The starting design is a 76-residue minibinder that lays two helices across a mostly helical face of its target, an acyl carrier protein from Pseudomonadaceae.

Target sequence: MVDLVEMRESIAKILSIPVDKLHGETRLENSENWDSMARIGIVAMVFEQARVSVSGEEIERVITLQDLFDLIDGKIKDAA

Starting binder: PSEGERRRQIEREARGVKRRGALHAAVKALLERLHREAVEAGSDERRRTVEAIMRMAADDLKQILRDGREVARRAA

Predicted structure:
Amino acid sequence: MVDLVEMRESIAKILSIPVDKLHGETRLENSENWDSMARIGIVAMVFEQARVSVSGEEIERVITLQDLFDLIDGKIKDAA
Amino acid sequence: PSEGERRRQIEREARGVKRRGALHAAVKALLERLHREAVEAGSDERRRTVEAIMRMAADDLKQILRDGREVARRAA
Repeated sequence: MVDLVEMRESIAKILSIPVDKLHGETRLENSENWDSMARIGIVAMVFEQARVSVSGEEIERVITLQDLFDLIDGKIKDAA
Repeated sequence: PSEGERRRQIEREARGVKRRGALHAAVKALLERLHREAVEAGSDERRRTVEAIMRMAADDLKQILRDGREVARRAA
């Protein structure tokens, strides 16, 4: 079972921003820390927490936090 | 550009390199744990996935080290 609260907190930690500035419409690229290592860290964390594999290409297409959650949800459903 | 502006730019670049290095270390530790768990589970699929992510992180570390040398060269 994926805990979206925990995942949101992990993403905020990776981006080094307060979690209260990270909501569904937040554009992840607006963070000054949205770089290749942050994207790799998110891919690893998503595999840890949701057991799904997000490619580098897929994570690069993500614009908002909601886009990321939708991508992960789609992968969880496909794996079922 | 003024001397102060150049120094602030170099310091900002150095903080960026340090942050990416610290994040890389944390991601490496996570991936090593996930790799151990995949081996214990006997899952070749999970192991290969983790190893692919490890390769991505190792390649990005080379870039972090290159950026660090560039910043140090400018500061010298």

The middle of the interface is hydrophobic. Leu23, Val27, Leu30 and Leu31 on the binder's first helix cover a strip including target Met37, Ala38, Gly41 and Ala44, while the second helix lies over target Ile40, Val43 and Phe47. Polar target residues flank this patch, with Asn33, Asp35 and Ser36 at one end and Glu48 and Arg51 at the other. All structures here are models, and every effect on binding is predicted from them, not measured. Each round edits the best design so far, called the reference.

The first round makes Arg46Glu on the binder's second helix, where the arginine rests against target Phe47, close to the like charge of target Arg51. The design scores above the start and becomes the reference. Glu46 keeps the ring contact and forms a salt bridge with Arg51, as binder Glu37 now does too. Better pairing with Arg51 probably helps, though this round cannot tell which bridge matters.

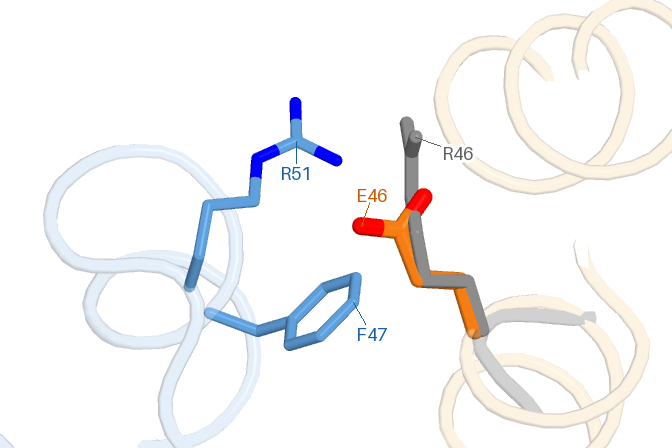
Arg46Glu beside target Phe47 and Arg51, with the old side chain gray, the new one orange and target residues blue. Dashes in these pictures mark polar contacts in a single prediction; the text counts only contacts that most of the models share.

Next comes Gly16Gln, at a first-helix position with no steady target contact. Predicted affinity is higher, and the edit is kept. The glutamine hydrogen-bonds to target Asn33, which plausibly extends the interface; replacing glycine may also steady the helix.

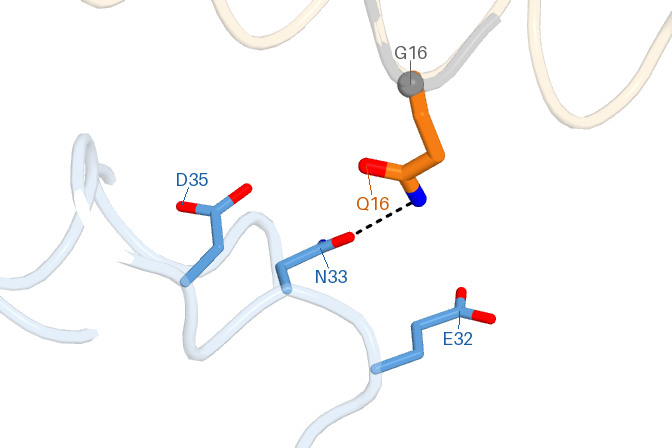
Gly16Gln near target Glu32, Asn33 and Asp35.

Asp60Tyr replaces a second-helix residue that hydrogen-bonds to target Ser36 and touches target Met37 and Ile40. It scores below the reference and is dropped. The tyrosine keeps those neighbors but loses the hydrogen bond, a likely cost. The bridge from binder Glu37 to target Arg51 also goes, as does binder Ile64's contact with Met37.

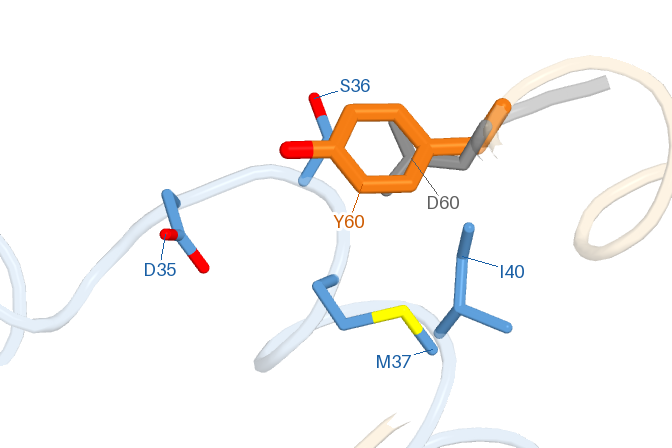
Asp60Tyr among target Asp35, Ser36, Met37 and Ile40.

Arg19Thr changes the first-helix arginine that hydrogen-bonds to target Asn33 and pairs with target Asp35. Predicted binding is much weaker, so the arginine stays. Threonine only grazes target Ser16, and although binder Ala57 gains a contact, others disappear, including binder Glu37's bridge. The site apparently needs a long, positive side chain to reach the target's loop.

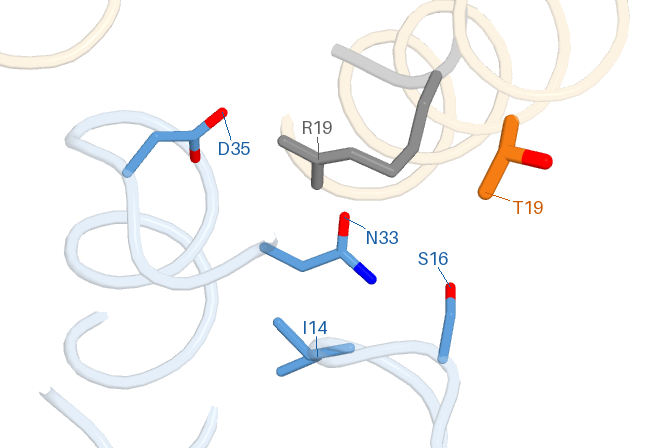
Arg19Thr with target Ile14, Ser16, Asn33 and Asp35.

Farther along the first helix, Glu37Ile replaces the glutamate paired with target Arg51. Predicted affinity is lower, and the reference stands. Isoleucine finds no steady partner and the other contacts hold, which points to the missing salt bridge as the cause.

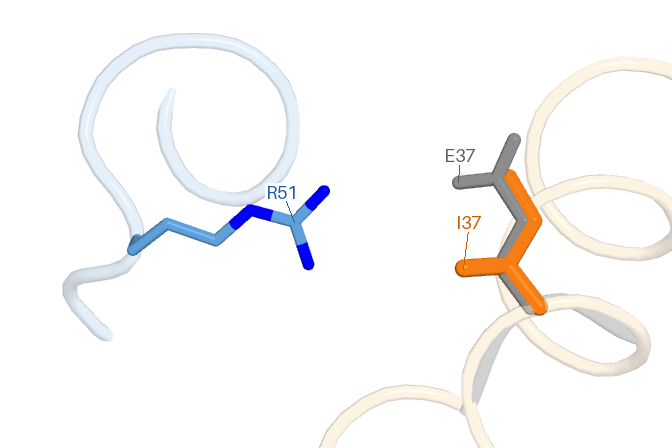
Glu37Ile near target Arg51.

Thr49Lys alters a second-helix residue lying against target Phe47. The variant scores far below the reference and is discarded. Lysine still touches the ring, and binder Ile53 now does too, so the contacts do not explain the drop. A positive charge may be unwelcome in the region of target Arg51.

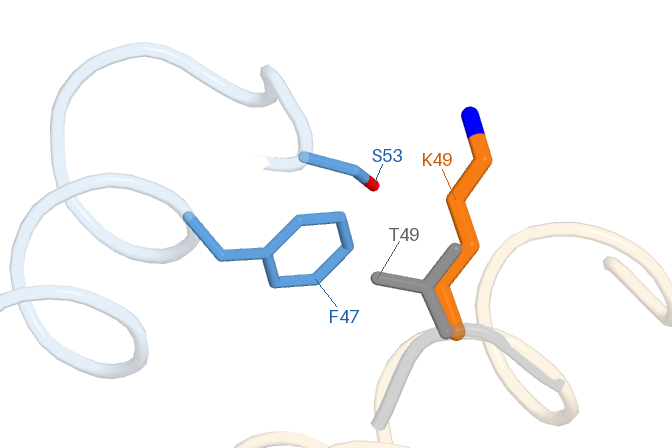
Thr49Lys beside target Phe47 and Ser53.

Asp60Glu returns to the aspartate that meets target Ser36, Met37 and Ile40. Predicted binding is stronger, and this becomes the reference. Glutamate keeps the same neighbors and the Ser36 hydrogen bond. Its extra methylene may let the carboxylate sit more comfortably, though no new contact accounts for the gain.

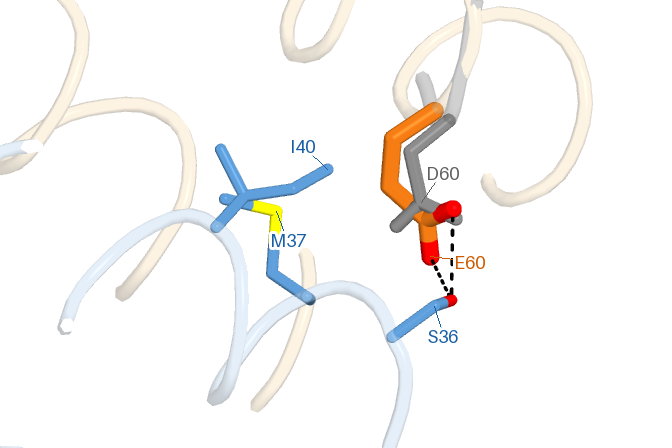
Asp60Glu with target Ser36, Met37 and Ile40.

Thr49Leu puts a hydrophobic side chain in place of the threonine beside target Phe47. It scores about level with the reference and is not adopted. Leucine touches target Ser53 as well as the ring, but that extra surface seems to be worth little.

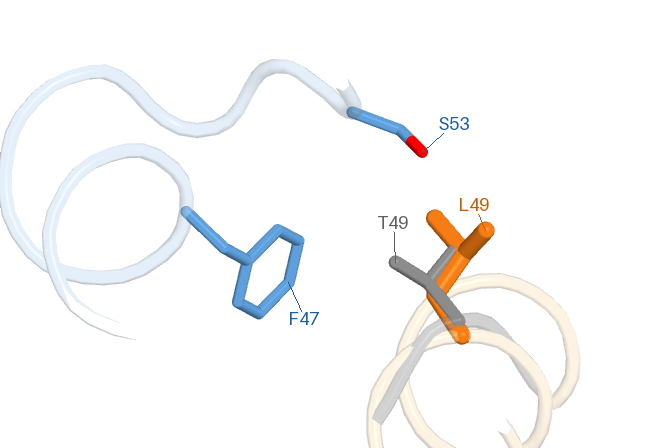
Thr49Leu beside target Phe47 and Ser53.

Leu61Lys changes a second-helix residue that has no lasting contact with the target. Predicted affinity is essentially unchanged, and leucine stays. Lysine makes no steady contact either, presumably because the position lies outside the binding surface.

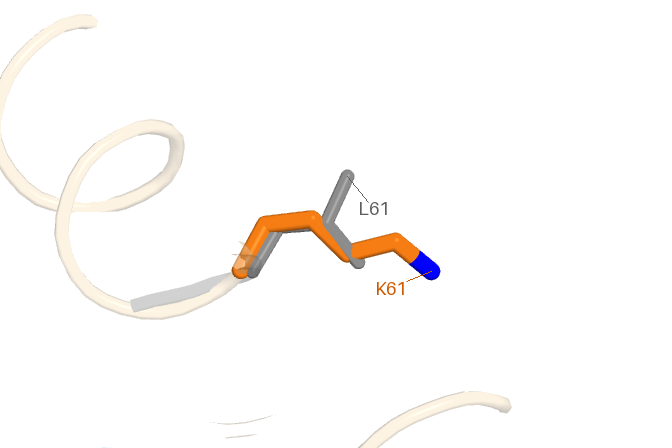
Leu61Lys, with no target residue close enough to draw.

Glu37Tyr swaps the binder's acidic partner of target Arg51 on the first helix for an aromatic residue. Predicted binding is far weaker, and the edit is rejected. Tyrosine has no stable hold on the target. Elsewhere, binder Arg20 and Ile64 lose target Met37, while binder Arg19 and Leu30 pick up target Ser16 and Met45, respectively. The lost bridge is again the likely cost, perhaps compounded by these shifts.

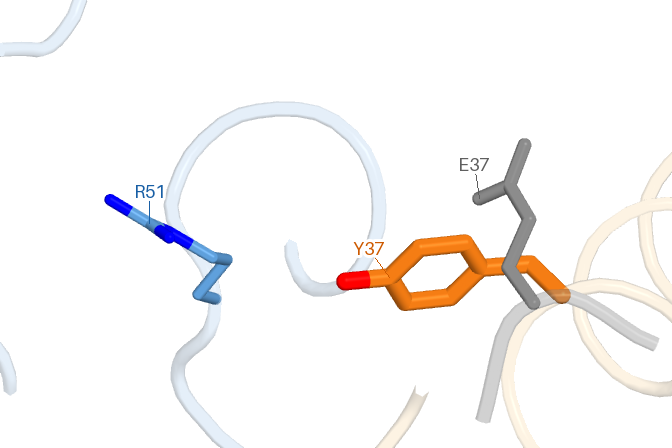
Glu37Tyr near target Arg51.

Arg48Glu reverses a charge on the binder's second helix, at a position without a steady target partner. The design scores about the same, leaving the reference in place. The glutamate also stays clear of the target, probably too distant for its charge to matter.

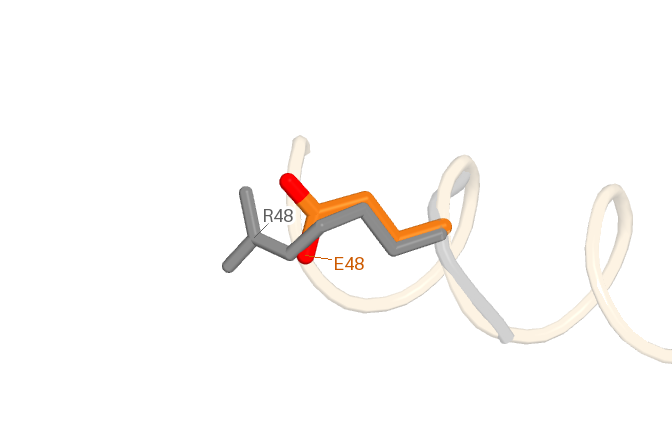
Arg48Glu on the binder, with no target residue near enough to show.

Arg33Tyr replaces the first-helix arginine that forms a salt bridge with target Glu48. Predicted affinity is much lower, so the edit is dropped. The model cannot place the tyrosine reliably, which leaves its contacts unknown. Losing the positive charge opposite Glu48 is a reasonable explanation.

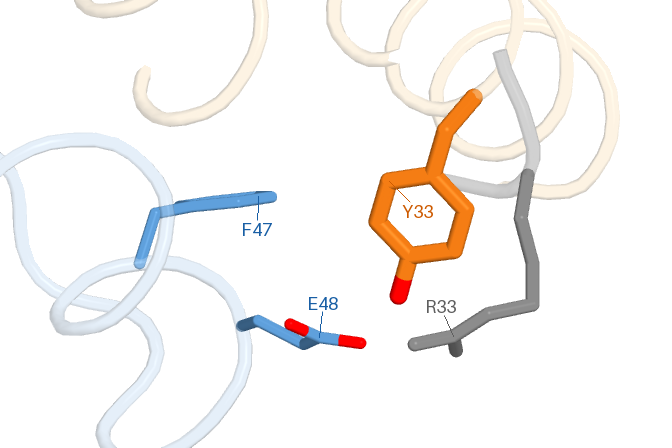
Arg33Tyr with target Phe47 and Glu48.

Thr49Ile revisits the threonine against target Phe47. Predicted binding is about as strong as before, and threonine is retained. Like leucine, isoleucine touches both Phe47 and target Ser53. The position seems to tolerate these uncharged side chains, which supports charge as the trouble with lysine.

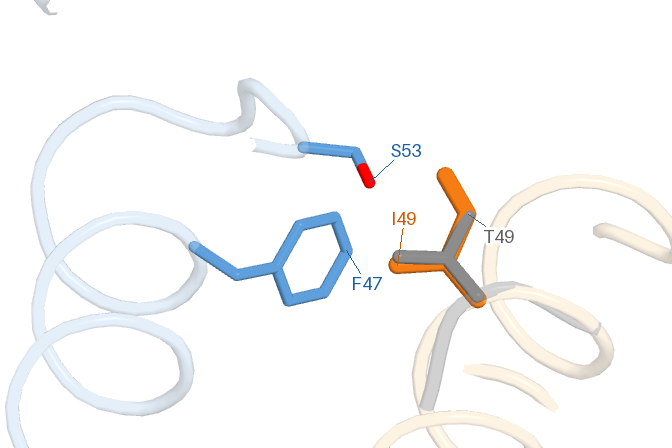
Thr49Ile beside target Phe47 and Ser53.

Glu46Met replaces the glutamate that lies against target Phe47 and pairs with target Arg51. It scores on a par with the reference and is not taken forward. Methionine keeps the ring contact without the salt bridge, and binder Val27 loses touch with target Gly41. The bridge from position 46 looks dispensable, perhaps because binder Glu37 still holds Arg51.

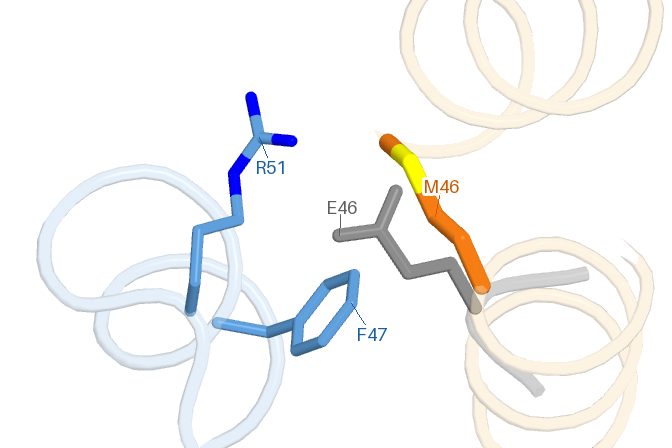
Glu46Met beside target Phe47 and Arg51.

Arg33Lys changes the binder arginine paired with target Glu48. Predicted affinity hardly moves, and arginine stays. Lysine makes the same salt bridge. Set against the tyrosine result, this suggests that the charge matters more than which basic residue supplies it.

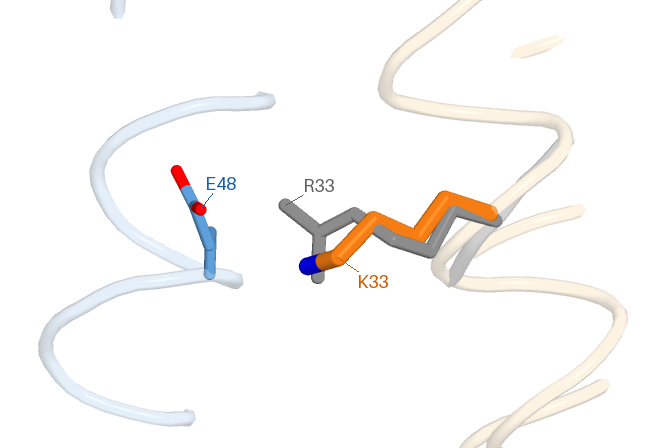
Arg33Lys opposite target Glu48.

Leu23Phe edits the first-helix leucine nestled among target Ile14, Met37 and Ala38. The design scores far below the reference and is set aside. Phenylalanine touches the same residues, but binder Gln16 loses its hydrogen bond to target Asn33, and binder Arg19 loses its packing against Asn33 and its bridge to target Asp35. The rigid ring probably wedges this end of the helix away from the loop.

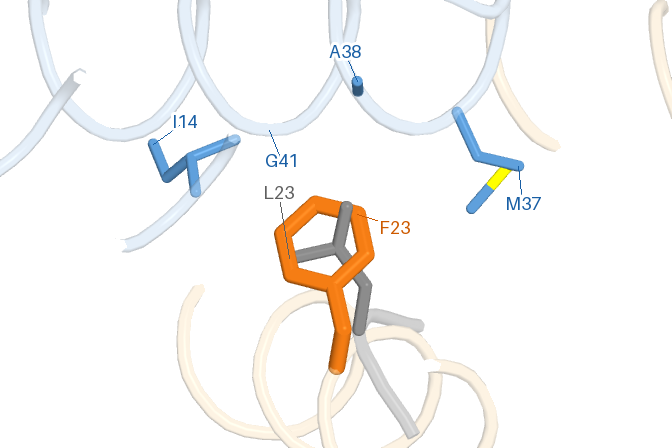
Leu23Phe among target Ile14, Met37, Ala38 and Gly41.

Leu23Met replaces the same leucine against target Ile14, Met37 and Ala38. Predicted binding is about equal, so leucine remains. Methionine keeps these neighbors, and the loop contacts survive, likely because a flexible chain adapts to the space. Binder Thr49 gains target Ser53, while binder Val27 and Ile64 lose target Gly41 and Met37, respectively.

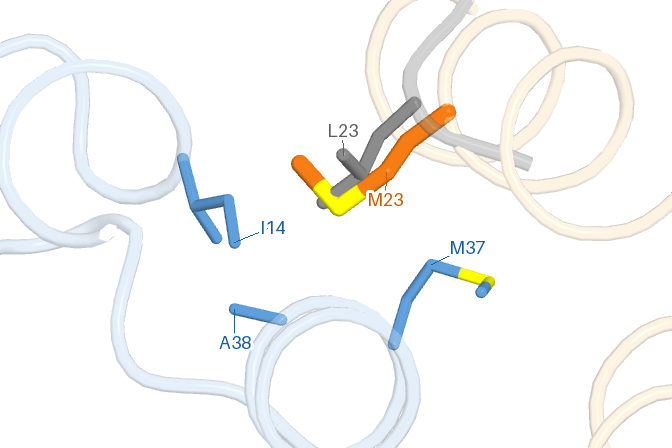
Leu23Met among target Ile14, Met37 and Ala38.

Glu46Arg restores the starting residue where glutamate touches target Phe47 and bridges to target Arg51. It scores about the same as the reference, which keeps Glu46. Arginine again meets the ring and sits near a like charge, so that repulsion alone cannot readily explain the first round. Binder Glu37's bridge, absent at the start, survives here and may be the difference.

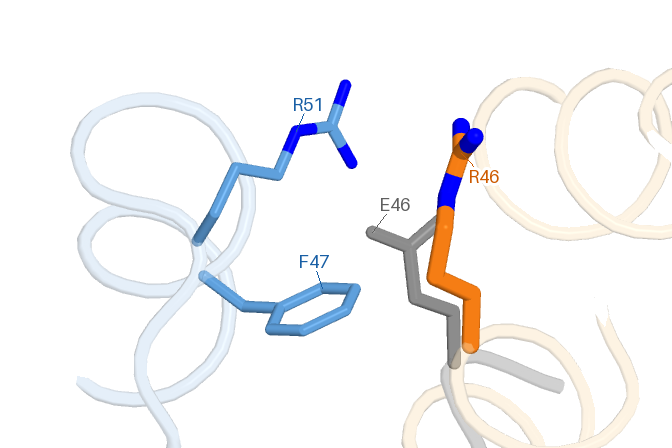
Glu46Arg beside target Phe47 and Arg51.

The best design is Gly16Gln + Arg46Glu + Asp60Glu. It scores far above the start, and its interface is modelled with confidence.

Final binder: PSEGERRRQIEREARQVKRRGALHAAVKALLERLHREAVEAGSDEERRTVEAIMRMAADELKQILRDGREVARRAA

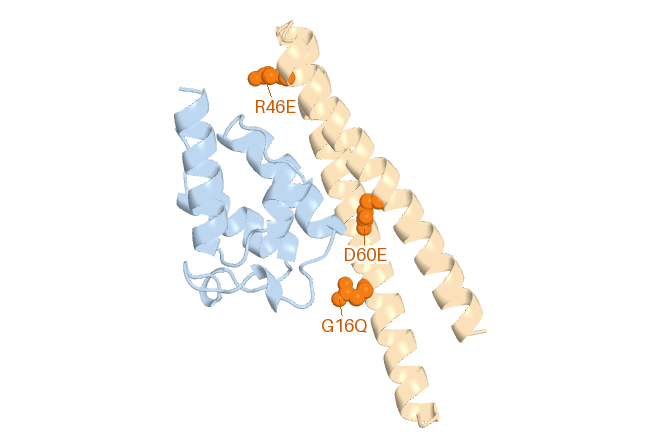
The final complex, with the target pale blue, the binder pale orange and the side chains changed by Gly16Gln + Arg46Glu + Asp60Glu as orange spheres.

For this target, the predictions favor a snug hydrophobic center with matched polar contacts at both ends. In the center, binder position 23 suits leucine or methionine. Binder Val27, Leu30, Leu31, Val50, Ile53 and Met56 cover much of the remaining patch, though none was varied. At one end, the favored binder residues are Gln16 and Arg19, reaching the loop that carries target Asn33 and Asp35, and an acid at 60, preferably glutamate, for target Ser36. At the other, they are arginine or lysine at 33 for target Glu48 and glutamate at 37 for target Arg51.

With those in place, binder position 46 accepts glutamate, methionine or arginine, 49 accepts threonine, leucine or isoleucine, and 48 and 61 tolerate the charge changes tried. The predictions argue against phenylalanine at 23, lysine at 49, tyrosine at 60, and giving up the salt bridges made by binder residues 19, 33 and 37.